Substitutions in a minibinder against LolA

Target, the outer membrane lipoprotein carrier protein LolA from Gammaproteobacteria: MNRYLLFFLLLLSSASYAELTFKQLDNVSEAPEQLSGHFTQEKYLSALDTSLISTGLFYYHQGQMLQWKTLKPIQNELVMTPSAIINKQGDQELLRLDTNSNPIAGILSEIFFSALAAEWNNLAMYFELSGEINGKNWYAKLLPTDRTMAQVISLVELKGDTLLRELIFHEKSGDRTTIRFDRLNQ

Starting minibinder, 68 residues: MESEGEPLSEEAFRALIIFQKYGFLLPLGGPEDLRKVVDETVEEVRENGISVEVFYRALERILEAMRR

Structure prediction before any mutation:
């Protein structure tokens, strides 16, 4: 038998590895109306070779808002809605980014809402999907196809079971943001 | 004052934590968003008794490296 044919057949087997579709991902994930829990966020700053770690609570209400309450190391509240991303202190709005005038903020909001809501088809306008499913555990890799997003984000990785468990944003700068969820309640 | 490659001081680290909570959106925004984030960070840095100059030095290191 020709050894190059065997090597070629092995490469073909590797190339036929099952690709993940948005529809397949939709089948293994849940779309909760509400979700709350704890988060750990690590922002790796490549320029400084250091990470900034924060922890807190989040509250998600489908189609309405995501509340992101950092408790450590410093207390802060971020509120994402379909129209804006807002930093709050109590009832005061400290900073506001409108998603209509900031298309990148709009796409960021869409990623969070779509991933938490398990509405994966919304992401197809901005990303190509690949990854794998193993039982009820899944891994998704999102490669930007949107020109504006691709200037800033090089890759988004998502992991979960019936619910989203981890997001990783890889930035073109070399920075990386890792968000892990636990103690989830519906 | 600041040295390339030296560990961040605790004060610089605290300033960057404040910057990061506002600057979570920084890579996705434009120059006006950066200005807003910096202005809010400076205000909170002062409120927490952190040197604004320490924050600006840490920020300069980040911005300088991004131009590479």
């Amino acid at each position: 038998m020709n050894r190059y044919l065997l090597f070629f057949l092995l490469l073909l087997s590797s190339a036929s590895y099952a690709e993940l579709t948005f529809k397949q991902l939709d089948n293994v994930s849940e779309a909760p109306e509400q979700l709350s829990g704890h988060f750990t966020q690590e922002k790796y700053l490549s320029a400084l070779d250091t990470s900034l770690i924060s922890t807190g609570l989040f509250y998600y209400h489908q189609g309405q808002m995501l509340q992101w309450k950092t408790l450590k190391p410093i207390q802060n509240e971020l509120v994402m809605t379909p129209s804006a991303i807002i930093n709050k202190q109590g009832d005061q709005e400290l900073l506001r980014l409108d998603t209509n005038s900031n298309p990148i903020a709009g796409i960021l909001s869409e990623i969070f809402f779509s991933a938490l809501a398990a509405e994966w088809n919304n992401l197809a306008m901005y990303f190509e999907l690949s990854g794998e499913i193993n039982g009820k555990n899944w891994y998704a890799k999102l490669l930007p196809t949107d020109r504006t997003m691709a200037q800033v984000i090089s890759l988004v990785e998502l992991k979960g079971d019936t619910l989203l468990r981890e997001l990783i944003f890889h930035e073109k700068s070399g920075d990386r943001t890792t968000i892990r969820f636990d103690r989830l309640n519906q | 004052m600041e040295s390339e490659g030296e560990p961040l001081s605790e004060e610089a680290f605290r300033a960057l934590i404040i910057f990061q909570k506002y600057g979570f959106l920084l890579p996705l925004g434009g120059p006006e968003d950066l200005r807003k984030v910096v202005d809010e960070t400076v205000e909170e840095v002062r409120e927490n008794g952190i040197s604004v100059e320490v924050f600006y030095r840490a920020l300069e290191r980040i911005l300088e490296a991004m131009r590479r």

The site on LolA was largely hydrophobic and built mainly from strands. Helix 1 of the starting binder lay against LolA K43, L52, N76, L78, I85 and N87, and the following loop reached LolA's helical residues L108 and V152. Binder helix 2 met LolA L95, L97 and N102, while helix 3 met LolA A47 and L48.

None of these binders was made or assayed, so all structures and binding effects are predictions. Each variant was built from and compared with the baseline, meaning the best design up to that point. Substitutions always refer to the binder.

1. D33I replaced a helix 2 aspartate that rested against LolA L97 and hydrogen-bonded to LolA N102. The substitution was predicted to weaken binding, and the starting design remained the baseline. The variant could not be placed reliably on the target. Isoleucine cannot form a side-chain hydrogen bond, so losing the link to N102 may have outweighed any added hydrophobic contact.

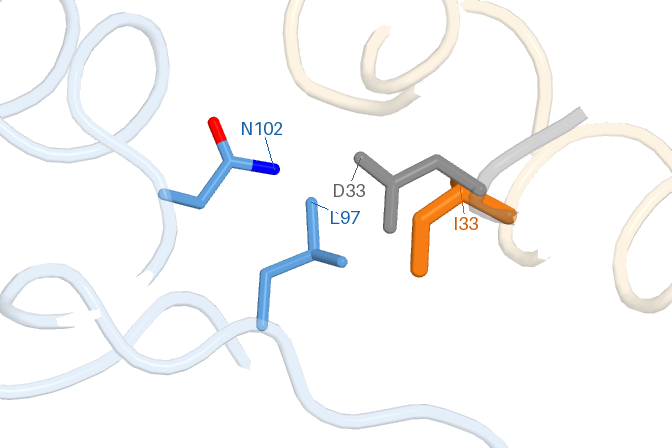
D33I beside LolA L97 and N102, with the old side chain in gray, the new one in orange and target residues in blue. In every panel, a dashed line is a polar contact in that particular model; the text goes by what most predictions agree on, which may be fewer bonds.

2. K21R and R61K exchanged basic residues in helices 1 and 3, where K21 touched LolA N76 and R61 touched LolA L48. Computed binding was essentially unchanged, and the pair was not kept. Both contacts survived, with R21 also reaching LolA N87. Binder Y22 gained hydrophobic neighbors, while F24 lost LolA Q41. Preserving both the charges and the original partners probably made this a mild change.

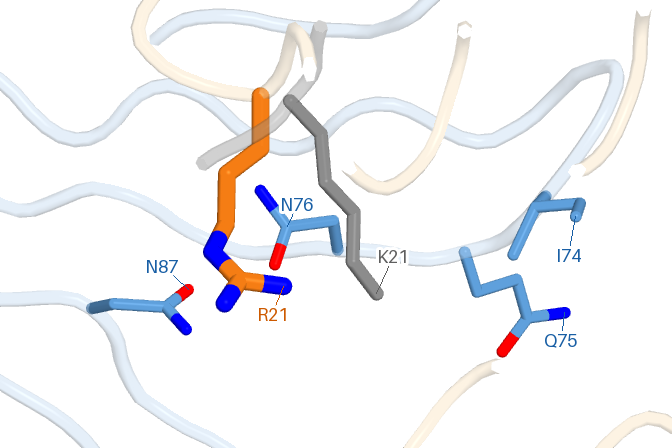
K21R with LolA I74, Q75, N76 and N87.

3. F13R put a charged side chain in helix 1, in place of a phenylalanine lying on LolA L52. This was predicted to have little effect, so the baseline stood. The arginine still lay on L52 and formed hydrogen bonds to LolA T50 and the backbone of S51. These may have just offset the loss of the ring and the cost of drawing a charge out of water.

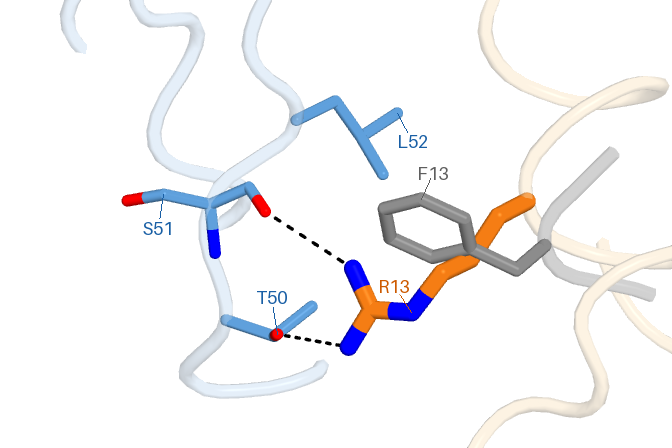
F13R next to LolA T50, S51 and L52.

4. E44S shortened and neutralized a helix 2 glutamate that only grazed LolA I74. It was computed to be unfavorable and was dropped. No dependable model of the complex emerged, and so marginal a contact does not explain the result. Serine's lower helix propensity is one possible cause.

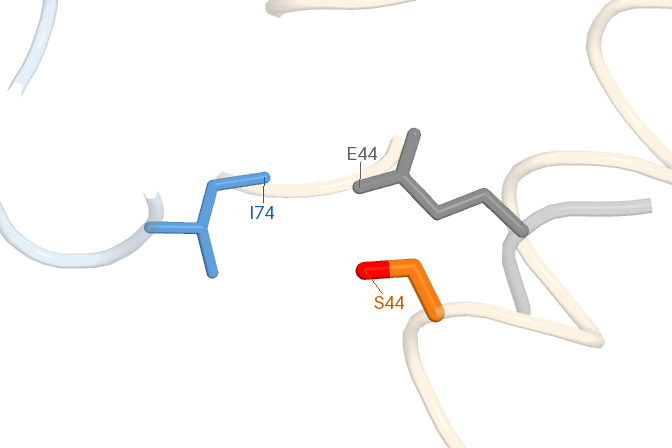
E44S near LolA I74.

5. E40R reversed the charge of a helix 2 residue that had scarcely reached LolA L94. The substitution was predicted to strengthen binding, and this variant became the baseline. R40 lay against LolA L94 and L95, while binder K36 moved from LolA L95 to L97. Binder Y22 also picked up LolA L95, and L25 picked up LolA L108. Arginine's long aliphatic stem probably covered the leucines better than glutamate could.

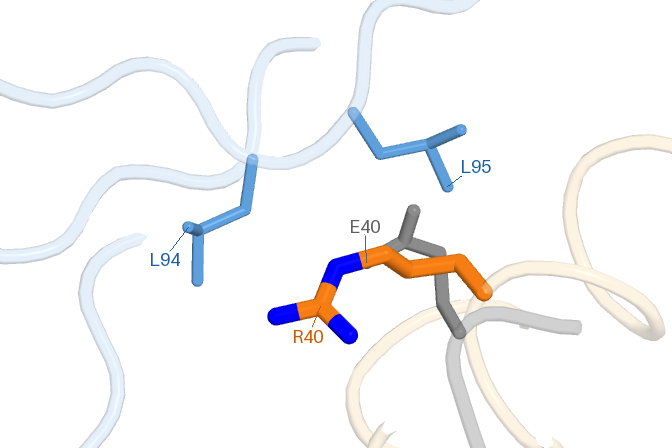
E40R alongside LolA L94 and L95.

6. Y22N exchanged a helix 1 tyrosine, then in contact with LolA N87, L94 and L95, for a small amide. Predicted binding weakened, and the tyrosine was retained. The asparagine kept only a glancing contact with L95, the binder shifted, and its F24 came away from LolA Q41 and F112. A short polar side chain seemed unable to cover the leucines as the ring had.

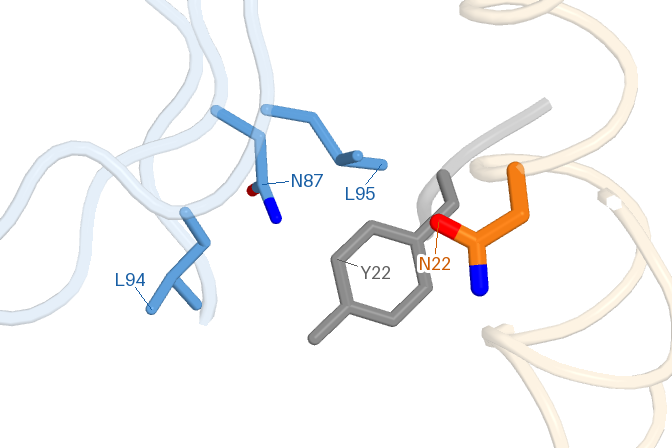
Y22N with LolA N87, L94 and L95.

7. Y22T and K36F changed the same tyrosine, beside LolA N87, L94 and L95, together with a helix 2 lysine resting on LolA L97. The pair was computed to be strongly unfavorable and was discarded. Its position on the target was uncertain. Threonine lacks the ring's reach, and a rigid phenylalanine may have crowded L97, but their contributions could not be separated.

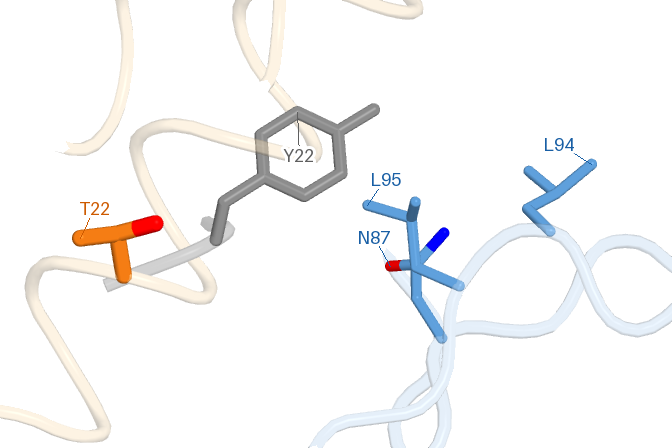
Y22T with LolA N87, L94 and L95.

8. I17W and Q20L altered adjacent turns of helix 1. I17 had sat against LolA L52, P73 and I74, and Q20 against LolA K43 and L52. Together they were predicted to weaken binding greatly, and neither was kept. The new contacts could not be modelled with confidence. Tryptophan may have been too bulky for the space by the P73 loop, or leucine may have removed a useful polar group.

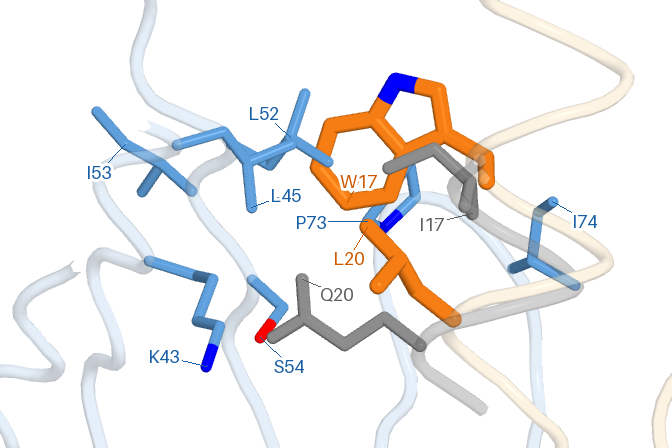
I17W and Q20L among LolA K43, L52, I53, P73 and I74.

9. F24L removed a helix 1 aromatic ring that reached LolA Q41, L78, M80 and F112. Although the position stayed hydrophobic, the computed effect was strongly unfavorable, and phenylalanine remained. There was no trustworthy bound structure to inspect. Leucine is shorter and has no flat face, so it probably underfilled this mostly nonpolar pocket and gave up aromatic packing with F112.

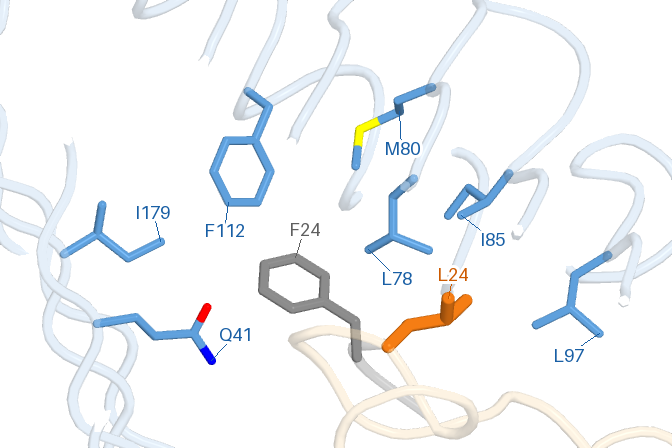
F24L among LolA Q41, L78, M80 and F112.

10. G29L added a side chain in the loop after helix 1, where glycine had only brushed LolA N102. The change was computed to be favorable and joined E40R in the baseline. L29 settled against LolA L95 and L97, and the backbone of binder K21 gained a hydrogen bond to LolA N76, although some contacts elsewhere were lost. Burying a leucine against the target's leucines was the likeliest source of the gain.

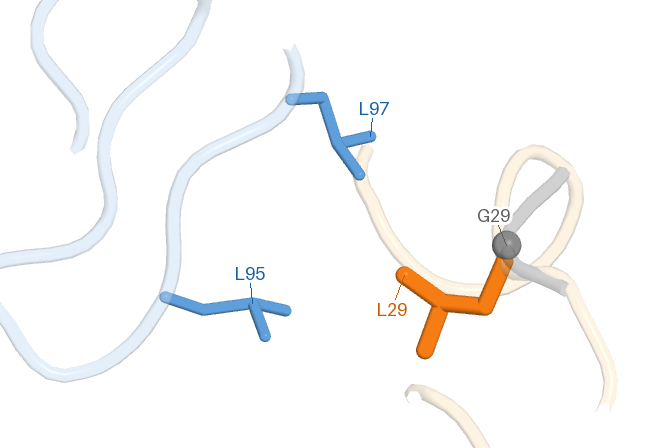
G29L beside LolA L95 and L97, with the old binder laid onto the new pose.

11. Y22H placed a smaller, more polar ring where the baseline's tyrosine leaned on LolA N87. It was predicted to weaken binding and was set aside. Histidine only skimmed LolA N87, L94 and L95, and binder L29 lost its contact with L95. Taken with Y22N, this suggested that the position needed tyrosine's size and nonpolar surface, and that aromatic character alone was insufficient.

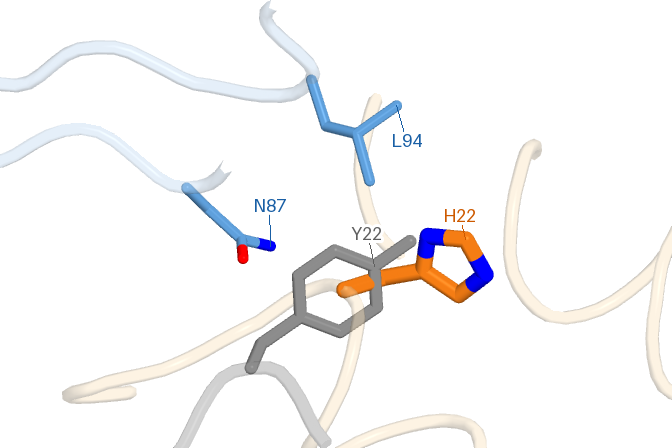
Y22H next to LolA N87 and L94.

12. L28I moved the branch point of a loop residue that nestled against LolA L97, I104 and A105 and hydrogen-bonded through its backbone to LolA N102. Predicted binding strengthened, and I28 was carried forward. Its partners were unchanged, so the contacts offered no explanation. The β-branched side chain may have fitted more closely or restrained the loop in a useful shape.

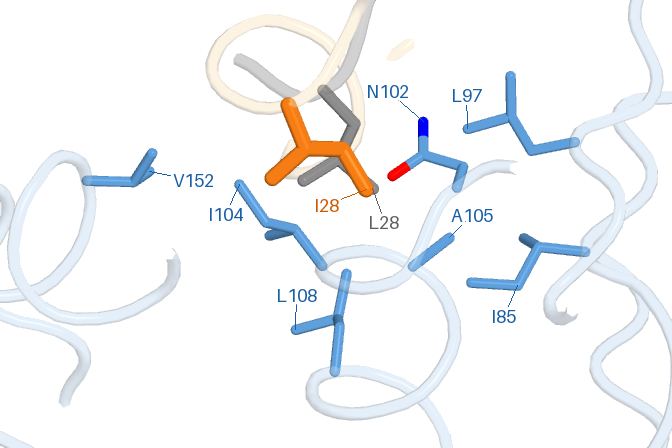
L28I among LolA L97, N102, I104 and A105.

13. F13D and P27D introduced acids at a helix 1 position touching LolA L52 and a loop position touching LolA E171. The pair was computed to be roughly neutral and was not adopted. D13 made only faint contacts, and D27 sat close to the like charge of E171. The binder shifted, losing the hydrogen bonds from K21 but bringing R14 onto LolA P73 and I74 and L16 onto LolA L52. That repacking may have compensated. As with F13R, the ring at position 13 appeared dispensable.

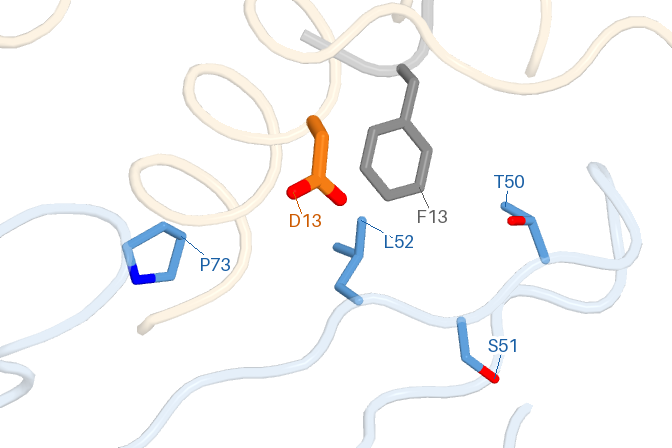
F13D near LolA T50, S51, L52 and P73.

14. L16R and I28M replaced a helix 1 leucine at the fringe of LolA L45, L48 and L52, and the loop isoleucine set against LolA L97, I104 and A105. Binding was predicted to weaken sharply, leaving the baseline as it was. No reliable placement was obtained. A charge beside the leucines could have been costly, as could a more flexible side chain in the loop, but neither was tried alone.

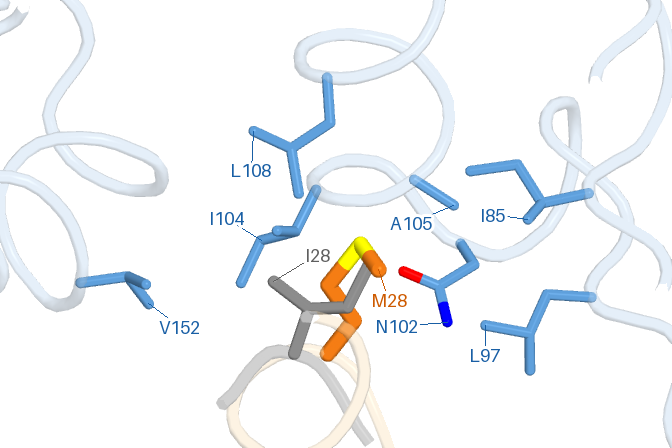
I28M among LolA L97, N102, I104 and A105.

15. L25P put proline near the end of helix 1, where leucine contacted LolA L78 and I85. The substitution was computed to be unfavorable and was not retained. In a shifted pose, P25 met LolA M80 and F112, while binder F24 lost LolA L78 and M80. Proline lacks a backbone NH and restricts the chain, so it may have distorted the helix end and displaced its neighbor.

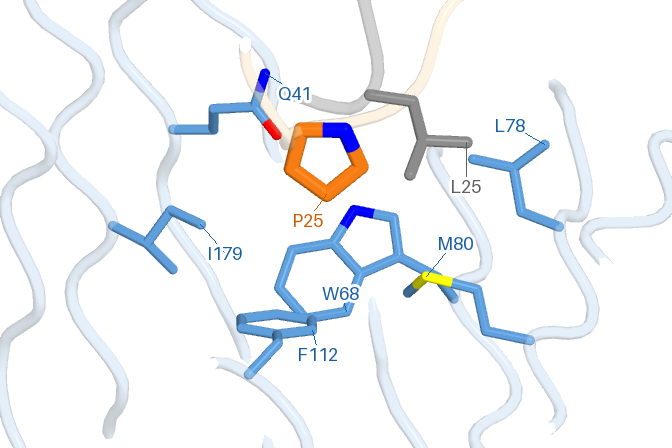
L25P with LolA L78, M80 and F112, the old binder being overlaid on the new pose.

16. I28W enlarged the loop residue that sat on LolA L97, I104 and A105 and made a backbone hydrogen bond to LolA N102. This was predicted to weaken binding, so isoleucine stayed. Tryptophan kept I104 and reached LolA L108, V152 and I153, but gave up L97, A105 and the hydrogen bond. The binder moved, and its K21 lost hydrogen bonds to LolA N76 and Q89. The indole was probably too large for the original niche.

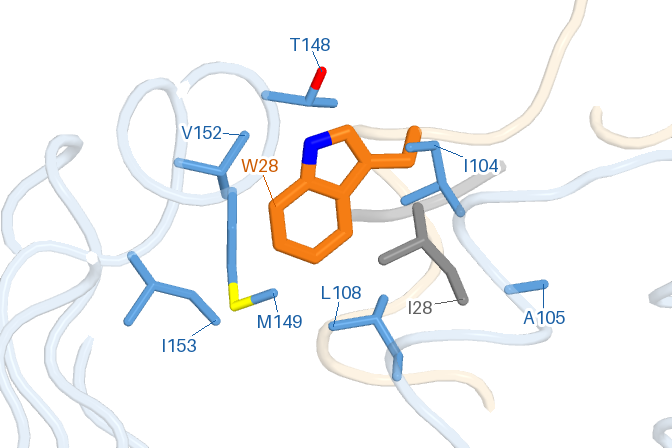
I28W among LolA I104, A105, L108, V152 and I153.

17. I28Y and L29T changed neighboring loop residues. I28 had engaged LolA L97, N102, I104 and A105, and L29 had covered LolA L95 and L97. The combination was computed to be highly unfavorable and was dropped. With the binder repositioned, Y28 touched LolA I104 and V152 and hydrogen-bonded to the backbones of LolA Q151 and V152, while T29 hardly reached N102. The new bonds apparently failed to repay the loop's lost packing on L95 and L97, though each substitution's share was unresolved.

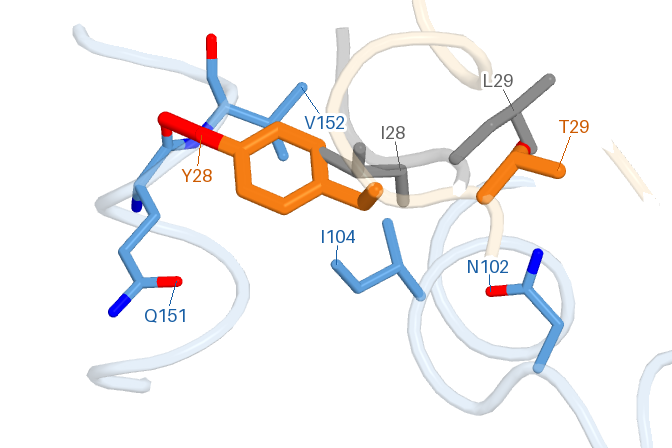
I28Y and L29T with LolA N102, I104, Q151 and V152, the old binder being overlaid on the new pose.

18. K21R and G23L both lay in helix 1. K21 had touched LolA N76, bonded to it through the binder backbone and hydrogen-bonded to LolA Q89, whereas G23 had only grazed LolA Q41. The pair was predicted to strengthen binding greatly, and both were kept. R21 held on to N76 and traded the Q89 bond for one from its backbone to LolA N87. L23 packed against LolA K43, L45 and L52, with a hydrogen bond from its backbone to K43. Binder Q20 gained a hydrogen bond to the backbone of LolA I53, while F24 left LolA L78 and M80. Leucine plausibly filled a gap and steadied the helix. K21R had changed little in variant 2, but with a different partner and baseline, so the gain could be assigned only to the pair.

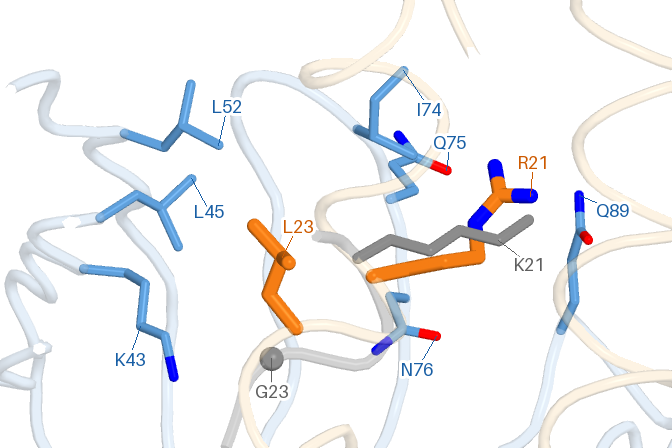
K21R and G23L with LolA K43, L45, L52, N76 and Q89.

Variant 18 was the best design overall. It carried K21R, G23L, L28I, G29L and E40R, had a confidently modelled interface, and was predicted to bind far more strongly than the start.

Final minibinder: MESEGEPLSEEAFRALIIFQRYLFLLPILGPEDLRKVVDRTVEEVRENGISVEVFYRALERILEAMRR

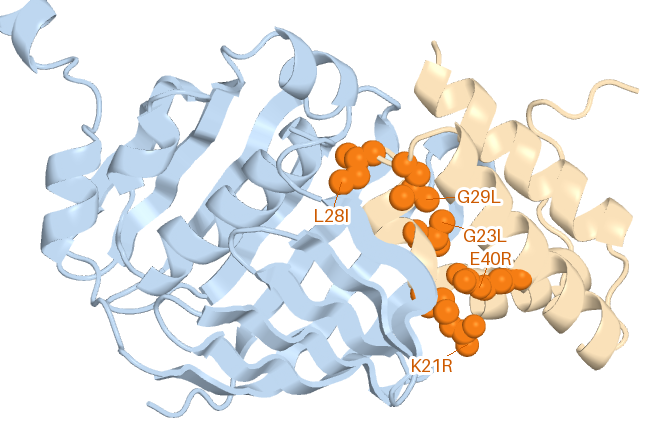
The final complex, with LolA in pale blue, the binder in pale orange and side chains that differ from the start as orange spheres.

Against this target, the predictions favored an interface carried by binder helix 1 and the following loop, with hydrophobic side chains matched to the available space. They preferred large rings at 22 and 24: tyrosine by LolA L94, and phenylalanine, which ended up against LolA L108, F112, F169 and T177. Leucine suited position 25 by LolA L78 and I85, and position 29 over LolA L95 and L97. Isoleucine did best at 28, against LolA L97, I104 and A105. Leucine at 23, facing LolA K43, L45 and L52, was favored together with arginine at 21. In helix 2, a long arginine at 40 suited the surface at LolA L94.

The predictions argued against smaller side chains at binder positions 22 and 24, proline at 25, a bulky aromatic at 28, and the substitutions D33I and E44S. They also supported keeping L16, I17, Q20 and K36, though only on evidence from paired changes. Position 13 tolerated either charge, and added hydrogen bonds, there or in the loop, were not in themselves enough to improve predicted binding.